# Reading a nanobody interface on ribosomal protein uS15c

The target is small ribosomal subunit protein uS15c from Mamiellales, possibly a single domain of it.

Target sequence: MTRPNLDDESIQMFKTGPNDTGSSSLQIALLTKRIESLTEHLLVNKKDYACQRGLRILLGQRSRLMKYLMKKDRAEYERVMDGLNLRIKSA

Starting nanobody, numbered sequentially along the chain: EVQLVESGGGLVEAGGSLRLSCVASGLTRGISALAWFRQVPGQEREFVSHISFFGGRTYYADSVKGRFTISRDNAKNAMYLQMNELKPDDTAVYYCAARDLLNTGTPADELFDFWGQGTQVTVSS

Backbone model:
Amino acid sequence: MTRPNLDDESIQMFKTGPNDTGSSSLQIALLTKRIESLTEHLLVNKKDYACQRGLRILLGQRSRLMKYLMKKDRAEYERVMDGLNLRIKSA
Amino acid sequence: EVQLVESGGGLVEAGGSLRLSCVASGLTRGISALAWFRQVPGQEREFVSHISFFGGRTYYADSVKGRFTISRDNAKNAMYLQMNELKPDDTAVYYCAARDLLNTGTPADELFDFWGQGTQVTVSS
């Protein structure tokens, strides 16, 4: 796995300021890139149990950060969620 | 509840093309990725293609690389699979699948939370 690139354009939008290197929002985005990479690997390497274990750890870490951010700053949580996914509005 | 509806399946001659669509609705939570799988009766479901929403990455099974293209339209909450140079071996029921952003499943067969009902693709020689 390659080292996360903090200058990656896809990550830049999650920074809370130009000097942000460790905010919850940024960390959630970085974890999401890693989670997606492991998920893609597992689609064709189903029996890579070390990867499955690593994915479980990352999912737990991101879930805790998301819960924290939602309680601390609901508007910022919504901003992060909009950037990470397709949001399908209910009727 | 999230609902996924596939369309665009049908009968096509070998060498032909089809475009599958998957439209998502009913979501109160975010979807982080969409995928296509296919299944021949009596066989295990086979991965075909994957697109993540963050970063826009696409990934393909070796058997379809260069022939199939996955894409998405965020405004319509839709995903597409353009299937070119179709072969009889591509005959299967094609399923759309979605991964919830908050999914905590770790076995490969639990990577997707929502599944469509499938659309039949039949390639004749």

All structures here are predictions, and every statement about binding comes from calculation rather than experiment.

## CDR2 and CDR3 along the target's helices

The first step is Y59V, in CDR2, where the binder's Tyr59 rests against Glu40 and Val44 of the target. Computed binding stays about level, and the starting sequence remains the working design. Valine keeps the Glu40 contact but no longer reaches Val44, which suggests that this extra reach adds little.

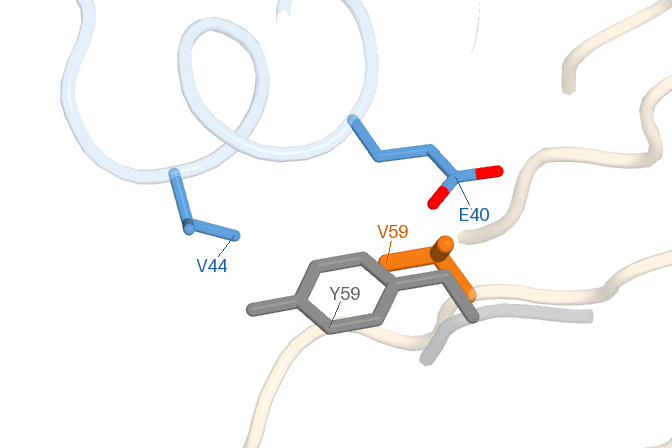
Y59V beside target Glu40 and Val44, with the old side chain in gray, the new one in orange and target residues in blue. The close-ups each come from a single predicted structure, whose polar contacts are dashed; the discussion ignores those that don't recur across predictions.

Next comes L111E, which replaces a CDR3 leucine lying against target Leu42. The calculation disfavors it. Glutamate finds no steady partner and the pose shifts: binder Asp109 gains a salt bridge to target Arg56, but binder Phe47 leaves target Leu43 and Val44. A charged group is probably a poor match for this hydrophobic patch.

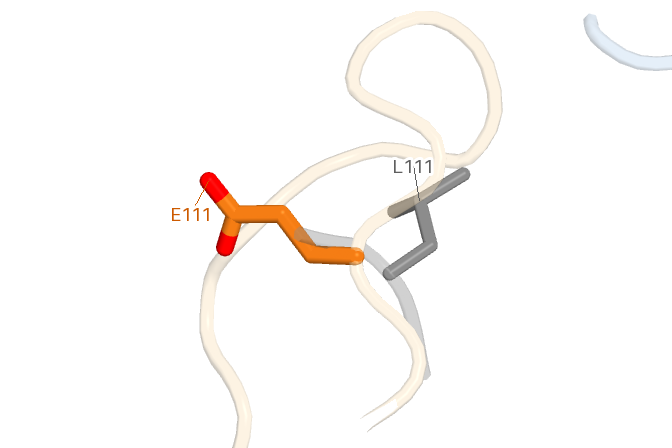
L111E, with the old binder laid onto the new pose and no target residue close enough to draw.

L101Q changes another CDR3 leucine, whose side chain meets target Met66 while its backbone hydrogen-bonds to target Arg62. The variant is less likely to bind, by the model, and cannot be placed on the target with confidence. Glutamine has the same backbone to offer, so the likelier cause is the loss of a nonpolar side chain beside the methionine.

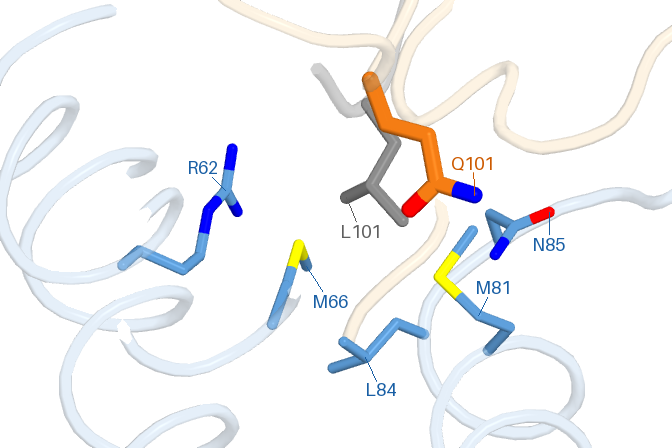
L101Q laid onto the earlier pose, near target Arg62, Met66, Met81, Leu84 and Asn85.

Arg99, also in the binder's CDR3, only grazes target Ile35, Thr39 and Leu59. With R99N, computed binding goes down, and no reliable pose emerges. Such light contacts do not explain the drop.

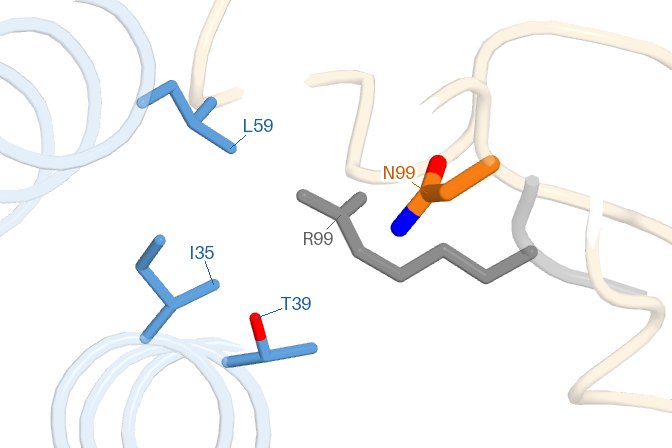
R99N with target Ile35, Thr39 and Leu59.

R99F puts an aromatic ring in place of that same lightly touching arginine. This is disfavored by the calculation too, again with an uncertain pose. Neither a small polar residue nor a large nonpolar one substitutes, so arginine may supply something specific, such as its charge or support for the loop's shape. The working design is still the starting sequence.

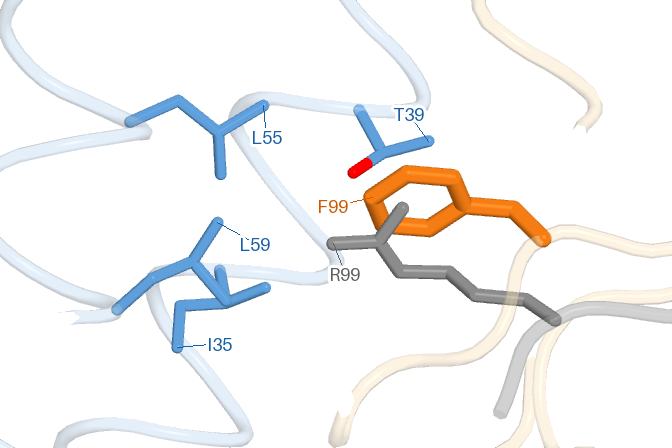
R99F with target Ile35, Thr39, Leu55 and Leu59.

## CDR1 and the CDR2 loop

G30S adds a small side chain in CDR1, where glycine brushes target Leu86. The model sees no real difference, and the mutation is not kept. Serine lightly touches target Asn85 and Leu86, while binder Gly26 and Thr28 form backbone hydrogen bonds with target Ser90 and Ile88, respectively. Those added bonds bring no clear predicted benefit.

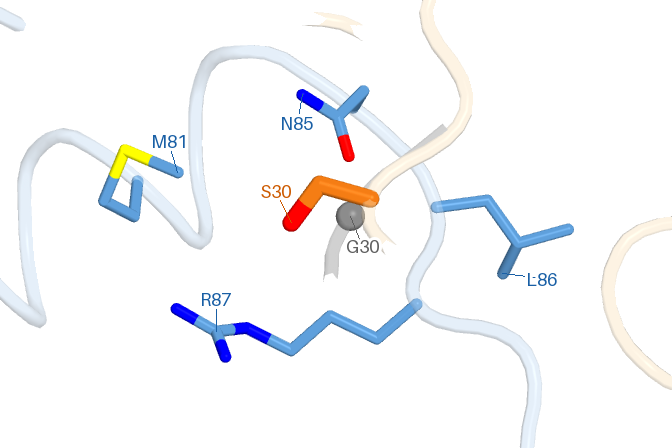
G30S near target Met81, Asn85, Leu86 and Arg87.

F53G removes a CDR2 ring that leans on target Asn85. Computed binding holds roughly steady, so phenylalanine stays. The glycine backbone hydrogen-bonds to target Glu36 and Asn85, and binder Arg57 gains a salt bridge to Glu36. Meanwhile, binder Leu101 loses its bond to target Arg62, and some packing disappears. The gains and losses appear to cancel.

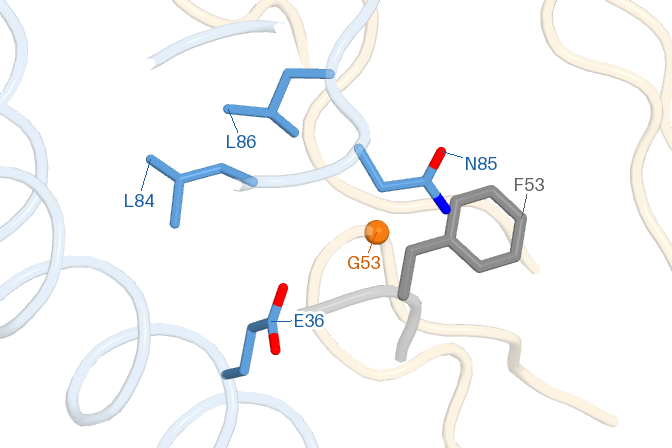
F53G with target Glu36, Leu84, Asn85 and Leu86.

Back in CDR1, L27Y swaps out a leucine that sits against target Ile88. The calculation has no clear preference, and leucine is retained. Tyrosine only skims target Ile88, Lys89 and Ser90, so this edge of the interface seems to tolerate a looser fit.

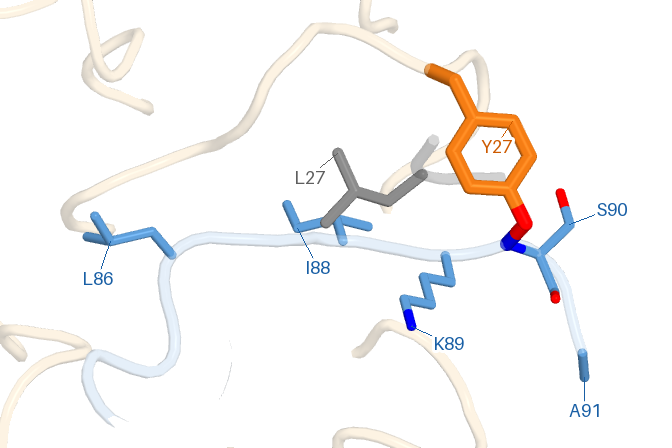
L27Y beside target Leu86, Ile88, Lys89, Ser90 and Ala91.

Y59H returns to the binder tyrosine that spans target Glu40 and Val44. The variant is about as likely to bind, by the model, and is set aside. Like valine, histidine keeps only the Glu40 contact, reinforcing the idea that this position is permissive. Elsewhere, binder Arg99 forms a salt bridge with target Glu36, a hint of what that arginine can offer.

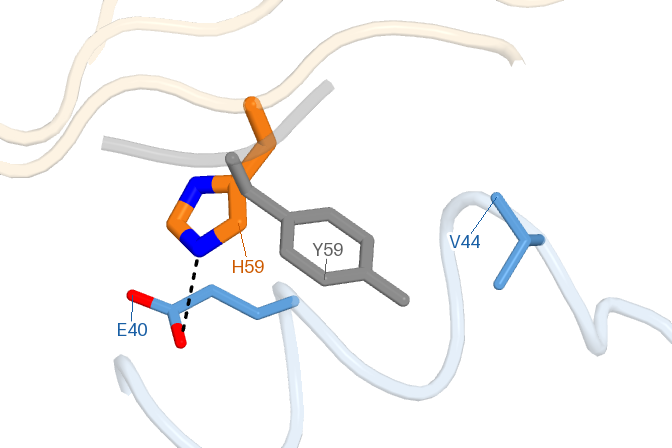
Y59H with target Glu40 and Val44.

R57M alters a CDR2 arginine that lies along target Glu40 and forms a salt bridge with it. Computed binding goes down, so arginine stays. Methionine is also long and flexible, but it is uncharged and makes only glancing contact with Glu40. The positive charge probably matters beside this acidic stretch of helix.

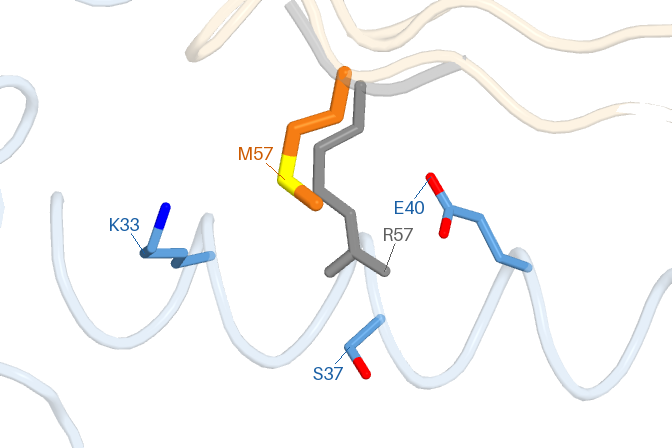
R57M near target Lys33, Ser37 and Glu40.

One position earlier in the binder, G56S replaces a glycine with no steady target contact. The calculation favors it, and it enters the working design.

The serine has no steady contact either, but hydrogen bonds appear from binder Ser32 to target Arg62, from the binder's Phe53 backbone to target Glu36, and from binder Tyr59 to target Glu40. Binder Phe54 loses its contact with target Thr32, and binder Leu101 its bond to Arg62. The effect looks indirect, perhaps because serine limits the shapes CDR2 can adopt.

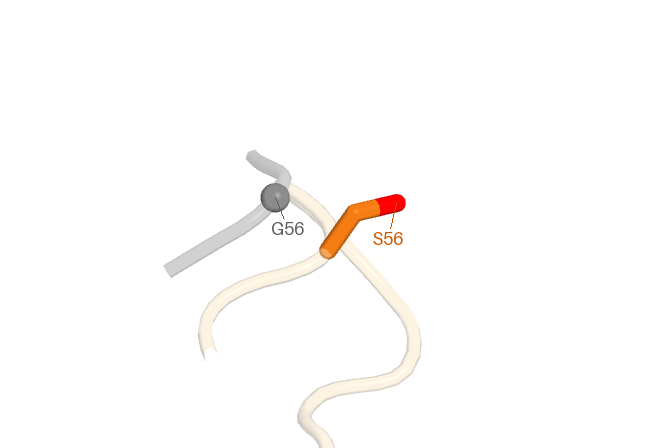
G56S, with no target residue close enough to draw.

G30S is now tried on this background, where the binder's glycine just reaches target Ile88. Here the variant is less likely to bind, by the model, and is dropped. Serine grazes target Met81 and Leu86, and binder Ser52 bonds to target Glu36, but the hydrogen bonds that arrived with G56S vanish. Since the same mutation was neutral earlier, the cost probably comes from disturbing this particular arrangement of the loops.

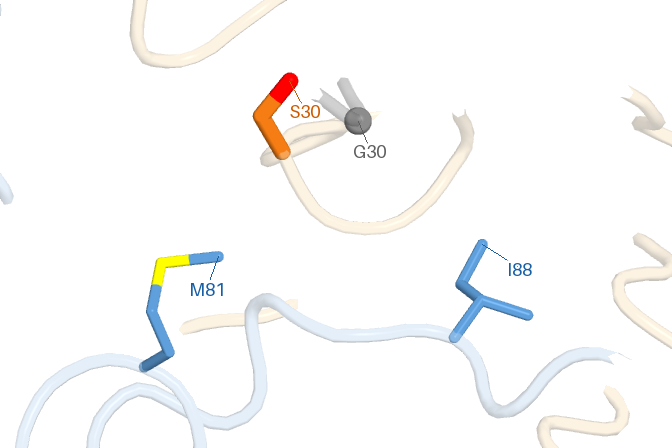
G30S near target Met81 and Ile88.

G55L gives a side chain to another CDR2 glycine that has no stable partner on the target. Computed binding goes up, and the working design becomes G56S+G55L.

The leucine settles against target Glu36 and the pose shifts. Binder Ser32 trades target Arg62 for a hydrogen bond to Glu36, which loses its bond to the binder's Phe53 backbone. Phe53 replaces binder Ile31 against target Ile88, and binder His50 meets target Glu40. Leucine can cover the nonpolar stem of a glutamate, which may help, although the new seating could matter as much.

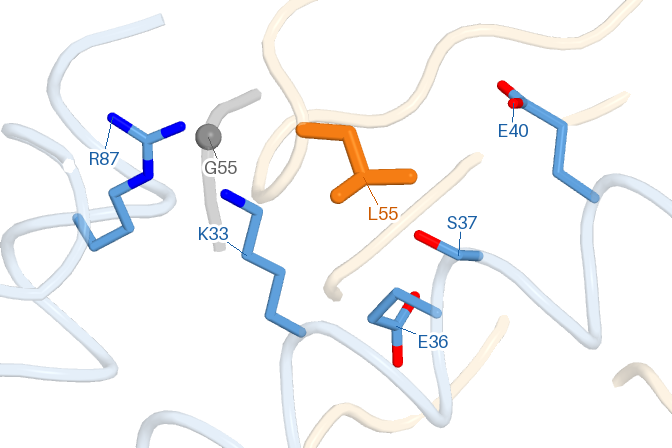
G55L with target Lys33, Glu36, Ser37, Glu40 and Arg87.

## CDR3 and its neighboring loops

In the current pose, Ala108 of the binder's CDR3 sits against target Arg56. A108Q lengthens that side chain and makes it polar. The calculation strongly disfavors the mutation, and alanine stays. Glutamine makes no lasting target contact, and binder His50 comes away from target Glu40. A long polar group may be hard to accommodate here, though these contact changes hardly account for so large a fall.

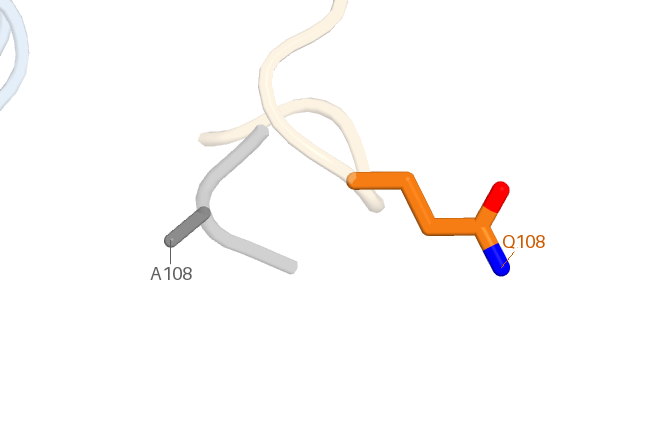
A108Q, with the old binder laid onto the new pose and no target residue close enough to draw.

F54I changes a well-connected CDR2 residue. The phenylalanine touches target Thr32, Lys33, Glu36, Leu84, Arg87 and Ile88, and its backbone hydrogen-bonds to Arg87. The variant is more likely to bind, by the model, making the working design G56S+G55L+F54I.

Isoleucine keeps Thr32, Lys33, Glu36 and Ile88 but gives up Leu84 and Arg87. Binder Leu55 now also reaches target Ser37, and binder Thr106 meets target Leu55 and Arg56. Other contacts fade, including binder Leu111 against target Leu42. The smaller, branched side chain may let the loops seat better, even though it touches less of the target itself.

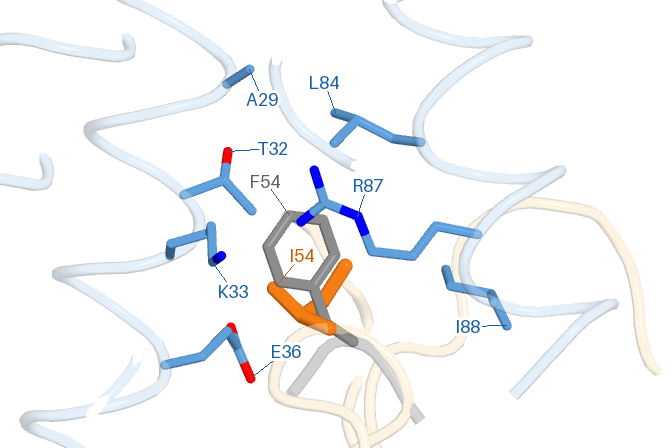
F54I among target Ala29, Thr32, Lys33, Glu36, Leu84, Arg87 and Ile88.

T106V replaces the hydroxyl with a methyl group on the CDR3 threonine lying against target Leu55 and Arg56. Computed binding barely moves, and threonine stays. Valine keeps both contacts and adds target Gln52. The two side chains have nearly the same shape, which suggests that shape counts for more than the hydroxyl in this pose.

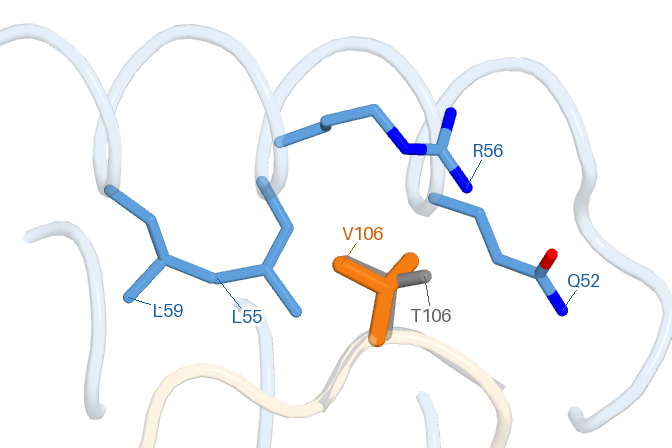
T106V with target Gln52, Leu55, Arg56 and Leu59.

G30S comes up again, with the CDR1 glycine now faintly touching target Asn85 and Ile88. The calculation rates it about equal to the working design, and it is not adopted. Serine makes the same light contacts, while binder Leu55 picks up target Lys33. Across these backgrounds, serine never finds a firm partner, which may be why it brings no gain.

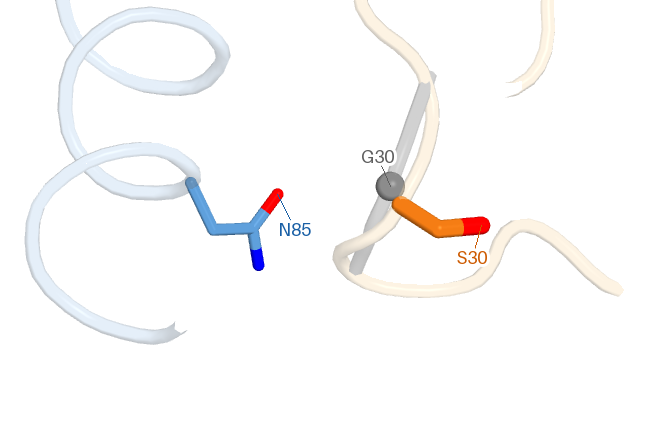
G30S beside target Asn85.

A108V enlarges the CDR3 alanine, which now rests on Lys46 in a target loop. Computed binding is essentially unchanged, so alanine remains. Valine keeps Lys46 and also reaches target Leu43. A compact nonpolar residue seems to fit better than glutamine did, although the two were tried in different backgrounds.

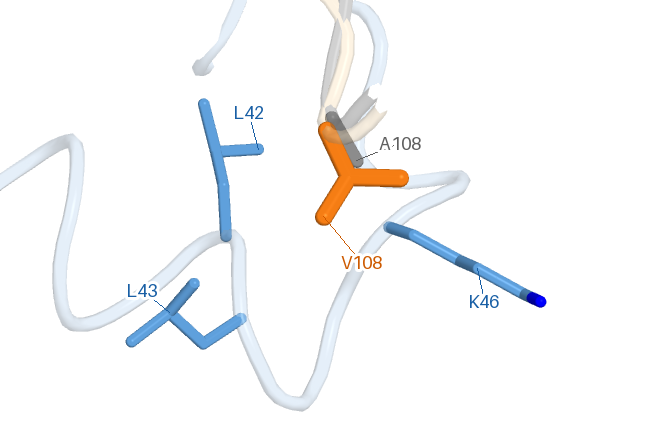
A108V with target Leu42, Leu43 and Lys46.

## The assembled interface

The best design overall is F54I+G55L+G56S, with all its mutations side by side in CDR2. The model rates it far more likely to bind than the starting nanobody and predicts its interface with confidence.

Final sequence: EVQLVESGGGLVEAGGSLRLSCVASGLTRGISALAWFRQVPGQEREFVSHISFILSRTYYADSVKGRFTISRDNAKNAMYLQMNELKPDDTAVYYCAARDLLNTGTPADELFDFWGQGTQVTVSS

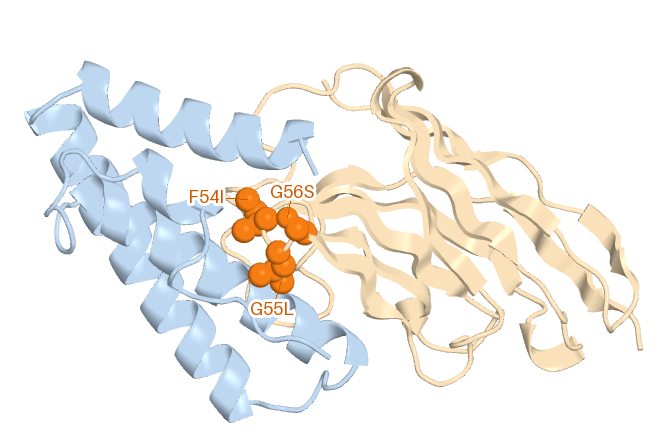
The final complex, with the target in pale blue, the binder in pale orange and the side chains that differ from the start as orange spheres.

## What this target wants from a binder

The predictions favor a binder that covers the target helix from Thr32 to Val44, pairing its glutamates with positive or polar groups. Binder Arg57 forms a salt bridge with target Glu40, and binder Arg99 with target Glu36, while binder His50 and Ser32 add hydrogen bonds to those glutamates, respectively. Every replacement tried for either arginine lowers computed binding.

Beside these charges, the model prefers aliphatic side chains in CDR2: isoleucine at binder position 54, between that helix and target Ile88, and leucine at 55, across target Glu36, Ser37 and Glu40. Serine is favored over glycine at binder position 56, apparently for its effect on the loop.

Nonpolar contacts carry much of the rest. Binder Leu101 lies against target Leu84, Leu102 against Met66, Leu111 against Thr39, and Phe47 and Phe112 against Leu43. The binder's framework adds a salt bridge from Glu44 to target Lys46, and hydrogen bonds from Arg72 and Asn74 to the target backbone at Ile88 and Lys89, though no step tests these.

Binder positions 27, 53, 59 and 106 tolerate the substitutions tried, and 108 accepts alanine or valine. The predictions argue against glutamine at 101 or 108 and glutamate at 111, and give no reason to put serine at 30.